# Designing a minibinder against KdsC

The target is the bacterial 3-deoxy-D-manno-octulosonate 8-phosphate phosphatase KdsC.

Target sequence: MVAMDVDGVLTDGGVFYSEEGEALKRFHMRDGMGIVKLQKAGLLTAIVTTESTAFSTRRAEKLHIAEVHTGITQKLDVLKDMCQRHQLSLTEVCFIGDDINDLEALKAVGFACSVADGSEGPRQASHYVTTVKGGQGAVREVCDLILRAKADNPG

Starting binder sequence: MEHISAEALVRALRRIFPGEGVDAYPDGFDPDFVIIEFTFDDGVEILLRVPRASLARHARSDARLRAYVERLRARAARQ

Modelled complex:
Amino acid sequence: MVAMDVDGVLTDGGVFYSEEGEALKRFHMRDGMGIVKLQKAGLLTAIVTTESTAFSTRRAEKLHIAEVHTGITQKLDVLKDMCQRHQLSLTEVCFIGDDINDLEALKAVGFACSVADGSEGPRQASHYVTTVKGGQGAVREVCDLILRAKADNPG
Amino acid sequence: MEHISAEALVRALRRIFPGEGVDAYPDGFDPDFVIIEFTFDDGVEILLRVPRASLARHARSDARLRAYVERLRARAARQ
Repeated sequence: MVAMDVDGVLTDGGVFYSEEGEALKRFHMRDGMGIVKLQKAGLLTAIVTTESTAFSTRRAEKLHIAEVHTGITQKLDVLKDMCQRHQLSLTEVCFIGDDINDLEALKAVGFACSVADGSEGPRQASHYVTTVKGGQGAVREVCDLILRAKADNPG
Repeated sequence: MEHISAEALVRALRRIFPGEGVDAYPDGFDPDFVIIEFTFDDGVEILLRVPRASLARHARSDARLRAYVERLRARAARQ
């Protein structure tokens, strides 16, 4: 399973507000293509985010992401619940994060990833730090890494 | 023209901008908003949350609605 945050991971972390709340988010096509490649290889994909606006839901629907969890304060609890429902262990989970609220999840999963421009704590806790920044293809970089490793060990 | 649904606006936007890097969706949680997606040549994809009423005010003709959305695209590109 590959689970990821939205803000600062799928996006550049920029915040743009209107009187009605957050007005826009910036994503990258390369990340979307990477997620679709994971799914075609039979991997479960998930979003786990603290935000609860329509942006993440619409993006997840476009990309056919299987597990969408918005408004989450305890990300590790959601990862454990997904693992139980899908008969996975946390050792079979890749989590991609960027900030302090991801730290518990990053420390608990079998493959912890942080984006290049993420916070120091998450980077230090991760097995892999991307060379690409969040919202600029960092998720695609992780997707390609996983797929290369899967191709080398097709069992 | 006084009340154009989010769904009708989504259909209009998809018809007006075929293959032009513009797509649209209902908000899904609030019928008073539409999500517009802009795709740029460098691979950036911007999702913009636009009031339904703002789109509806410009939907008197395809040309007016197009002009409004193109202004939104230009503003989003400068963010």

All structures and binding effects described here are computed predictions rather than measurements.

## 1. F29I and E37R

The binder mutations F29I and E37R greatly reduce predicted binding. In the starting design, loop residue F29 rests against target A54 and T57, while E37, on the second strand, forms salt bridges with target R59 and K62. The candidate has no reliably modelled pose. Arginine facing those positive residues is a plausible cause, although the mutations are not tested separately. The starting sequence remains the working design.

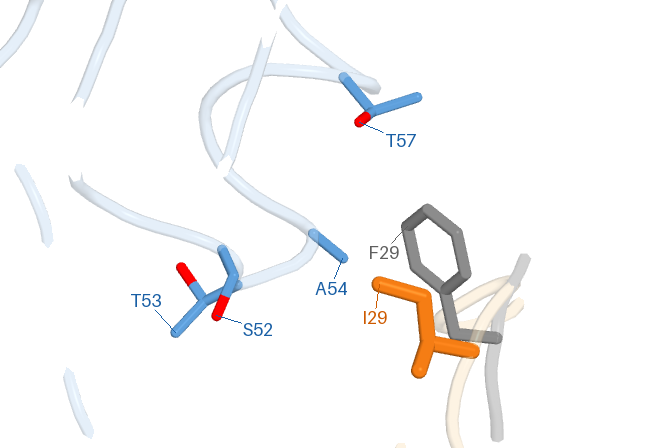
F29I beside target S52, T53, A54 and T57, with the old side chain gray, the new one orange and target residues blue. Only one of the repeated predictions is pictured each time, with dashes for its possible hydrogen bonds; a bond that most other predictions lack is treated as absent in the text.

## 2. V44A, L47D and L48A

With V44A, L47D and L48A, predicted binding is improved. All three lie on the binder's third strand, which pairs with a target strand through backbone hydrogen bonds. D47 keeps leucine's backbone bond to target K25 and its packing against F27 and F55, and adds a salt bridge to target R59. A48 still reaches target L24, whereas A44 only grazes target R26, which now pairs with binder D42. The new charge pairs may explain the gain. All three mutations enter the working design.

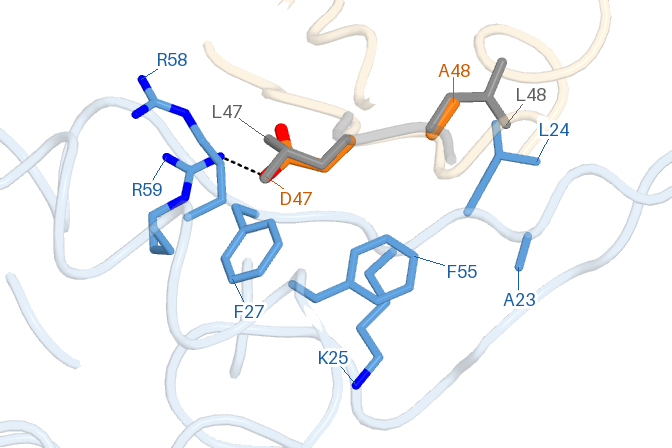
L47D and L48A near target L24, K25, F27, F55 and R59.

## 3. F29D, I46A and H58Q

The candidate carrying F29D, I46A and H58Q ranks far lower and is set aside. The model cannot place it on the target with confidence. In the working design, I46 lies against target F16, L24 and R26, a patch that alanine is probably too short to cover. Losing the binder's F29 packing may also matter, while its H58 makes only marginal contact with target E20.

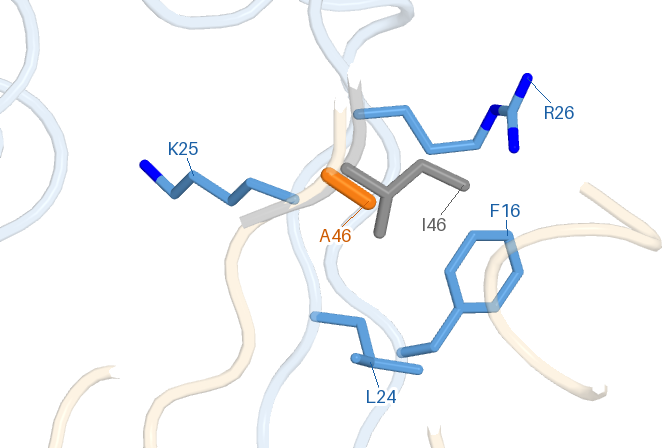
I46A with target F16, L24, K25 and R26.

## 4. Y25F and F29K

Together, Y25F and F29K are expected to enhance affinity. On the binder's first strand, F25 lies against target R58 as tyrosine does, so the hydroxyl appears dispensable. K29 exchanges packing against target A54 and T57 for a hydrogen bond to the backbone of target S52, suggesting that a flexible donor suits this loop. Binder E45 loses its salt bridge to target K62. Both mutations are carried forward.

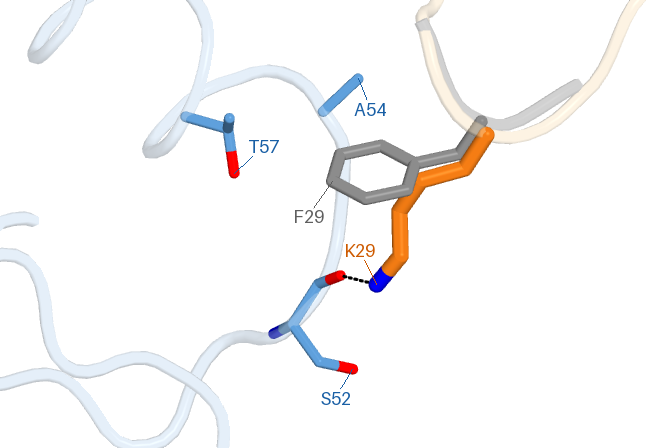
F29K beside target S52, A54 and T57.

## 5. E45Y, I46A and S54E

Combining E45Y, I46A and S54E makes the candidate much less likely to bind, by the model. No dependable complex emerges, so only the old contacts offer clues. Tyrosine cannot reproduce the salt bridge from binder E45 to target R59, and alanine shortens the packing side chain at position 46. Binder S54, which hydrogen-bonds to the backbone of target E20, becomes an acid near another acid. The working design stands.

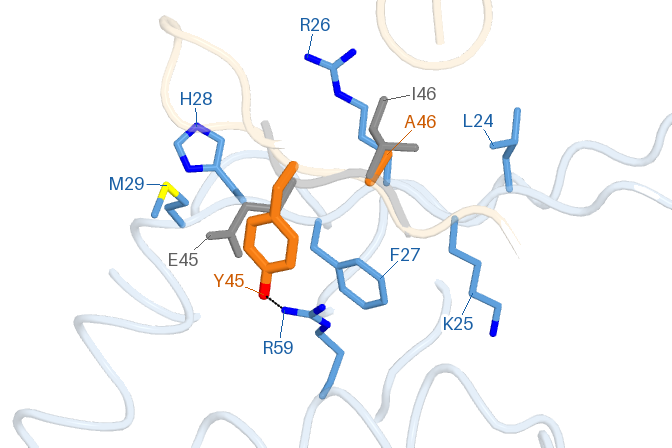
E45Y and I46A near target L24, R26, F27, M29 and R59.

## 6. F25V, A44L and E45K

Predicted binding falls sharply with F25V, A44L and E45K, and none is kept. The bound arrangement is uncertain. Lysine would put a positive charge where binder E45 pairs with target R59, and valine removes the ring that meets target R58. Either could contribute, as could the added bulk at binder position 44.

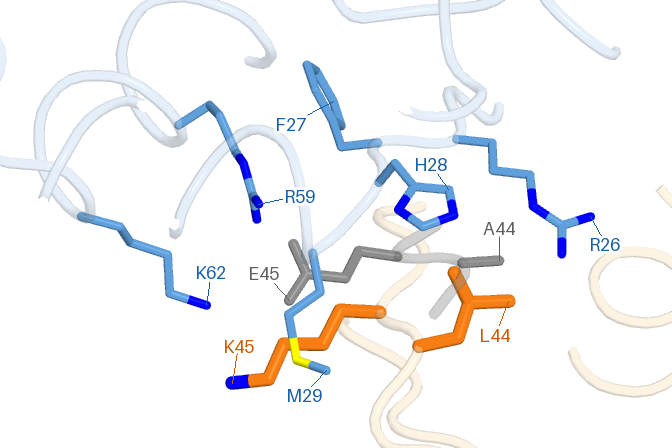
E45K and A44L with target R26, F27, M29, R59 and K62.

## 7. E45Y, I46S and A48L

E45Y, I46S and A48L rank far below the working design and are dropped. The model again finds no trustworthy pose. The binder loses the acid facing target R59, and a small polar serine seems poorly suited to target F16 and L24. Leucine at binder position 48 is compatible with the starting complex, so it is a less likely sole cause.

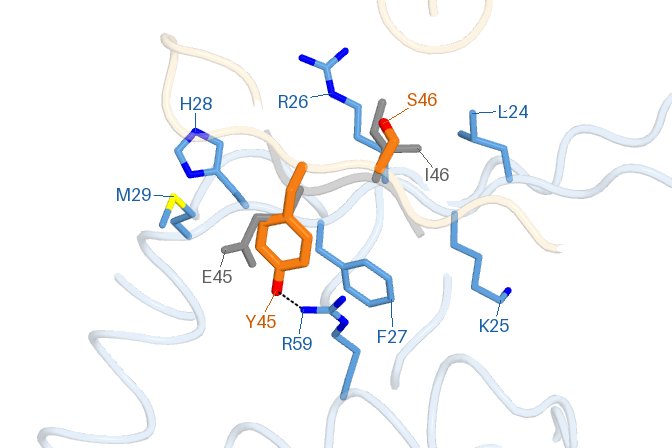
E45Y and I46S beside target L24, R26, F27 and R59.

## 8. F25E and E45Y

The pair F25E and E45Y is predicted to diminish binding greatly and is not retained. Its position on the target is unresolved. Glutamate at binder position 25 might in principle pair with target R58, but it does not rescue this candidate. Every candidate containing E45Y fares poorly, which implicates the lost salt bridge to target R59 without isolating it.

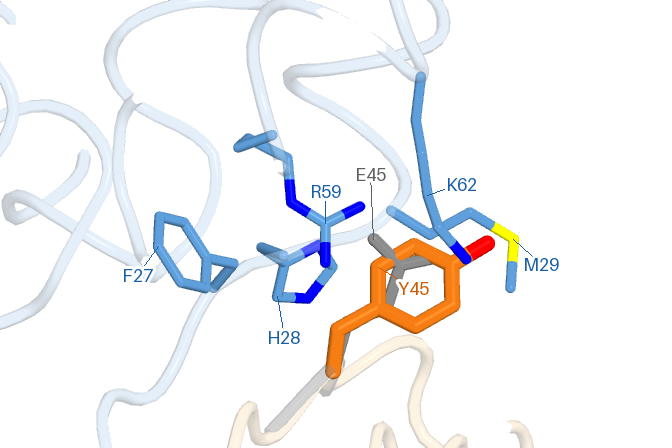
E45Y among target F27, H28, M29, R59 and K62.

## 9. E45R and R75G

With E45R and R75G, expected affinity is much reduced. R45 keeps the backbone pairing with target F27 and the packing against F27 and M29, but brings its positive charge close to target R59 and K62. On the binder's third helix, glycine removes R75's hydrogen bonds to target S18 and the Y17 backbone. Repulsion and lost anchoring probably both contribute, and the working design is unchanged.

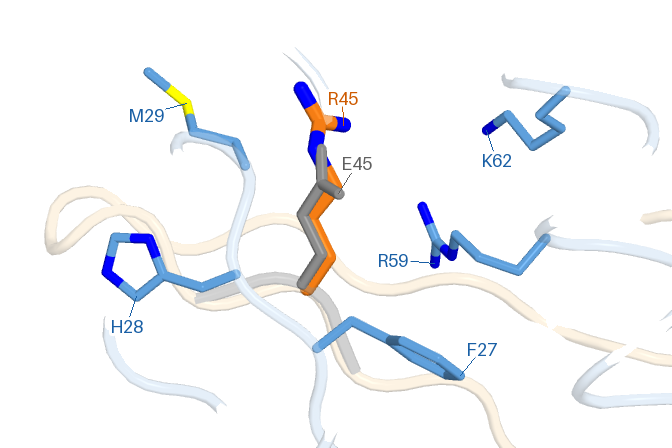
E45R with target F27, M29, R59 and K62.

## 10. A44E, D47L and R49K

The candidate with A44E, D47L and R49K ranks much lower and is discarded. E44 gains a salt bridge to target R26, and K49 preserves arginine's contacts with target A23 and F55. L47 lies against target F27, F55 and R58 but cannot pair with R59. This supports a preference for aspartate there, although binder S54 and H58 also lose their hydrogen bonds to target E20.

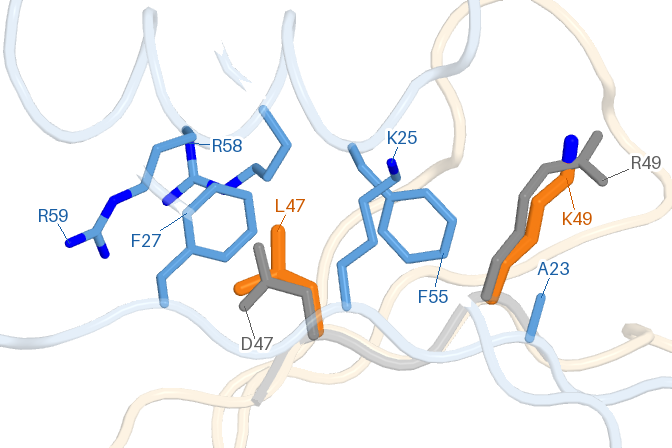
D47L and R49K near target A23, F27, F55, R58 and R59.

## 11. A48L, V50I and R75E

A48L, V50I and R75E leave the binder far less likely to bind, by the model. Although larger, L48 and I50 only brush target L24 and E22, respectively, where the smaller residues make firm contact. E75 loses arginine's hold on target Y17 and S18. The extra bulk may keep the strand from settling closely, and none of the mutations is adopted.

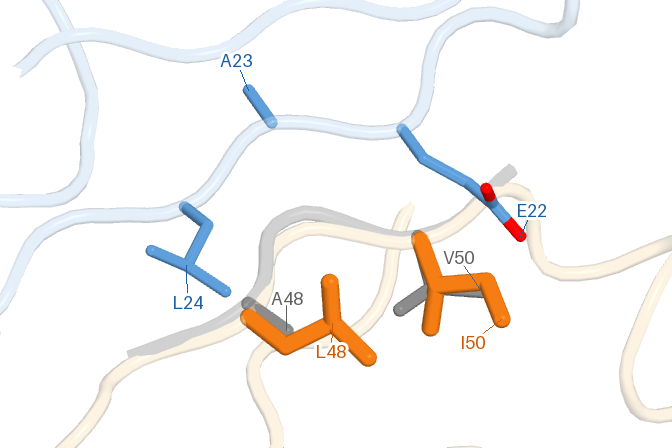
A48L and V50I beside target E22, A23 and L24.

## 12. Y68E, R75M and A76L

Mutating the third helix with Y68E, R75M and A76L strongly reduces predicted binding. L76 gains packing against target L24, but the hydrogen bonds from binder Y68 to target E22 and from binder R75 to target Y17 and S18 disappear. Binder D47 also loses its salt bridge to target R59. The added hydrophobic contact apparently cannot offset these polar losses, so the working design stays.

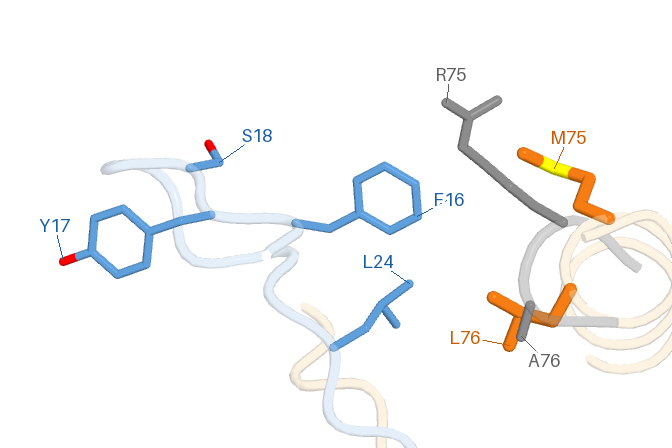
R75M and A76L with target F16, Y17, S18 and L24.

## 13. I46W and Y68N

Predicted binding is essentially unchanged by I46W and Y68N. Tryptophan covers target F16, L24 and R26, as isoleucine does, and also reaches K25, suggesting room for a large side chain. N68 loses the hydrogen bond to target E22, which gains a salt bridge with binder R71. Gains and losses may cancel, and neither mutation is carried forward.

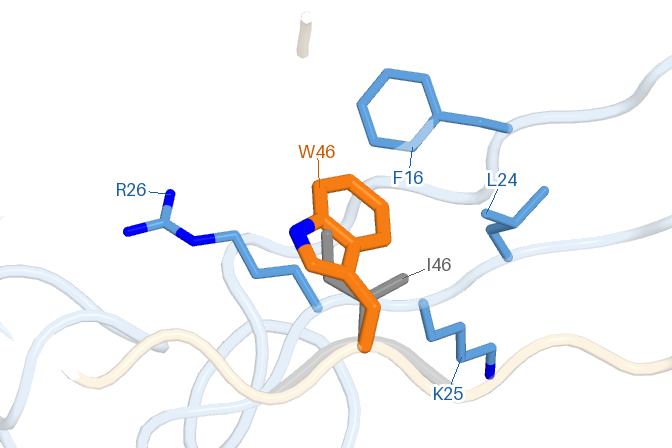
I46W against target F16, L24, K25 and R26.

## 14. F25Y, A48L and S54E

F25Y, A48L and S54E are expected to reduce affinity greatly and are left behind. Y25 and L48 still meet target R58 and L24, respectively, but E54 loses serine's bond to the target E20 backbone. Binder V50 and P51 also lose their packing around target G21 and E22. As in candidate 11, leucine at 48 accompanies looser contact at this end of the strand, perhaps by displacing it.

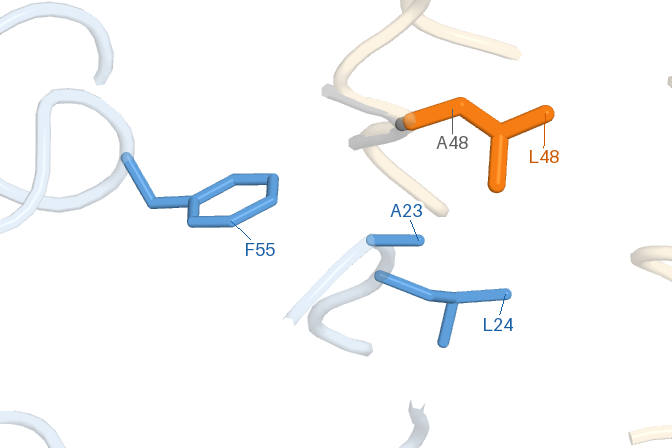
A48L near target A23, L24 and F55.

## 15. I35G, A44G and A76L

Introducing I35G, A44G and A76L gives a far lower ranking. G35 gives up isoleucine's packing against target A54 and R58, and binder A48 loses contact with target L24 as L76 gains it. Glycine also tends to destabilize strands, so the mutations at 35 and 44 may weaken the binder's sheet. The working design is retained.

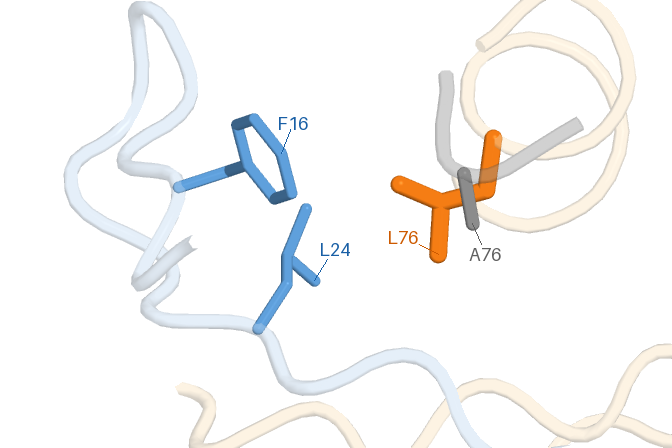
A76L beside target F16 and L24.

## 16. F25Q, D42K and D47W

The model predicts a large drop in binding for F25Q, D42K and D47W, and none is kept. W47 spreads across target F27, F55, R58, R59 and K62 but forfeits the salt bridge to R59. Q25 no longer engages target R58. K42 retains its backbone bond to target H28 while adding positive charge near a basic surface. Broader packing seems not to compensate for the lost ring at 25 and the poorer charge match.

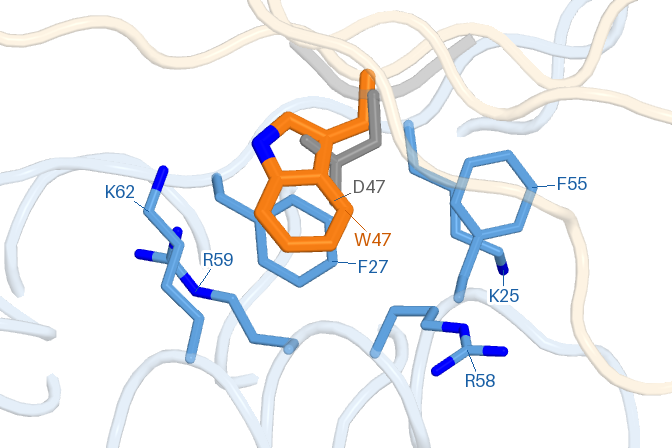
D47W among target K25, F27, F55, R58, R59 and K62.

## 17. A48R, R49E and R57V

With A48R, R49E and R57V, the candidate is much less likely to bind, by the model. R48 gains a hydrogen bond to target S18 and a salt bridge to E22, and E49 keeps the contacts with target A23 and F55. However, salt bridges from binder R57 to target E20 and from binder D47 to target R59 vanish. These mixed changes do not clearly explain so large a drop. The working design stands.

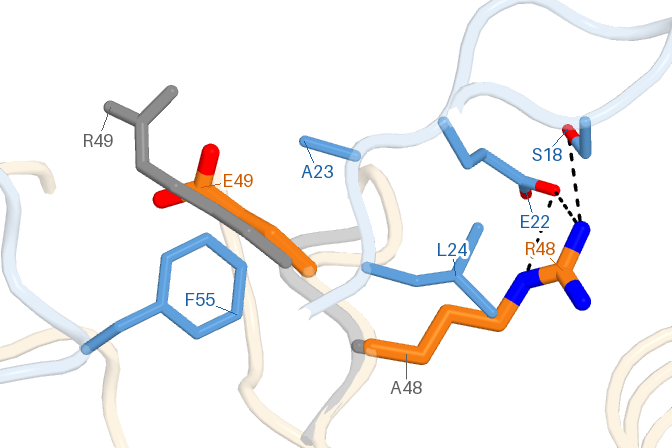
A48R and R49E with target S18, E22, A23, L24 and F55.

## 18. G28K, I46V and P51W

G28K, I46V and P51W are predicted to boost binding. In a binder loop where glycine makes no lasting contact, K28 lies against target E61 and forms a salt bridge with it. V46 still covers target L24 and R26, while binder R75 takes over contact with target F16. W51 loses proline's packing against target G21 and E22, and the binder's second helix loses its polar bonds to target E20. The new charge pair is a plausible, though unisolated, source of the gain. All three mutations are kept.

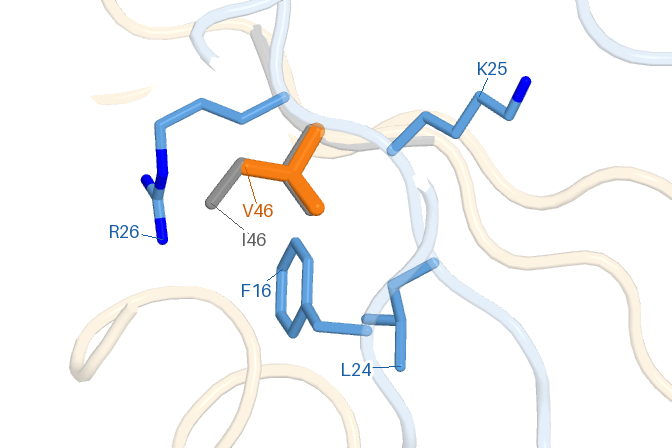
I46V beside target F16, L24, K25 and R26.

## What KdsC wants from a binder

Candidate 18 is the best design overall, with predicted binding far above that of the start. It carries Y25F, G28K, F29K, V44A, I46V, L47D, L48A and P51W.

Final binder sequence: MEHISAEALVRALRRIFPGEGVDAFPDKKDPDFVIIEFTFDDGAEVDARVWRASLARHARSDARLRAYVERLRARAARQ

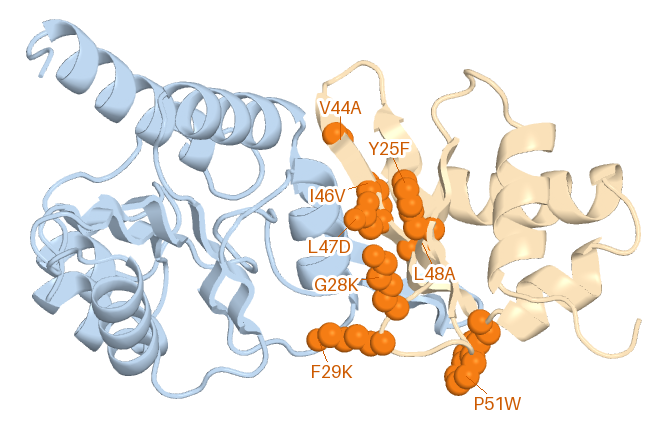
The final complex, with the target pale blue, the binder pale orange and side chains that differ from the start as orange spheres.

The predictions favor a binder strand whose positions 43, 45, 47 and 49 pair with the backbone of target M29, F27, K25 and A23. Acids at binder positions 37, 45 and 47 complement the target's basic helix face of R58, R59 and K62. A hydrophobic residue of at least valine's size at binder position 46 and a small alanine at 48 suit the surface around target L24.

Around this core, the favored binder has an aromatic ring at 25 against target R58, isoleucine at 35 against target A54, and lysines at 28 and 29 reaching target E61 and S52. Arginine at binder position 75 engages target F16, Y17 and S18.

The predictions disfavor positive charge at binder positions 37 and 45, loss of the acids at 45 and 47, very small residues at 35 and 46, bulk at 48, and replacement of R75. Because every candidate combines mutations, each of these preferences remains an inference.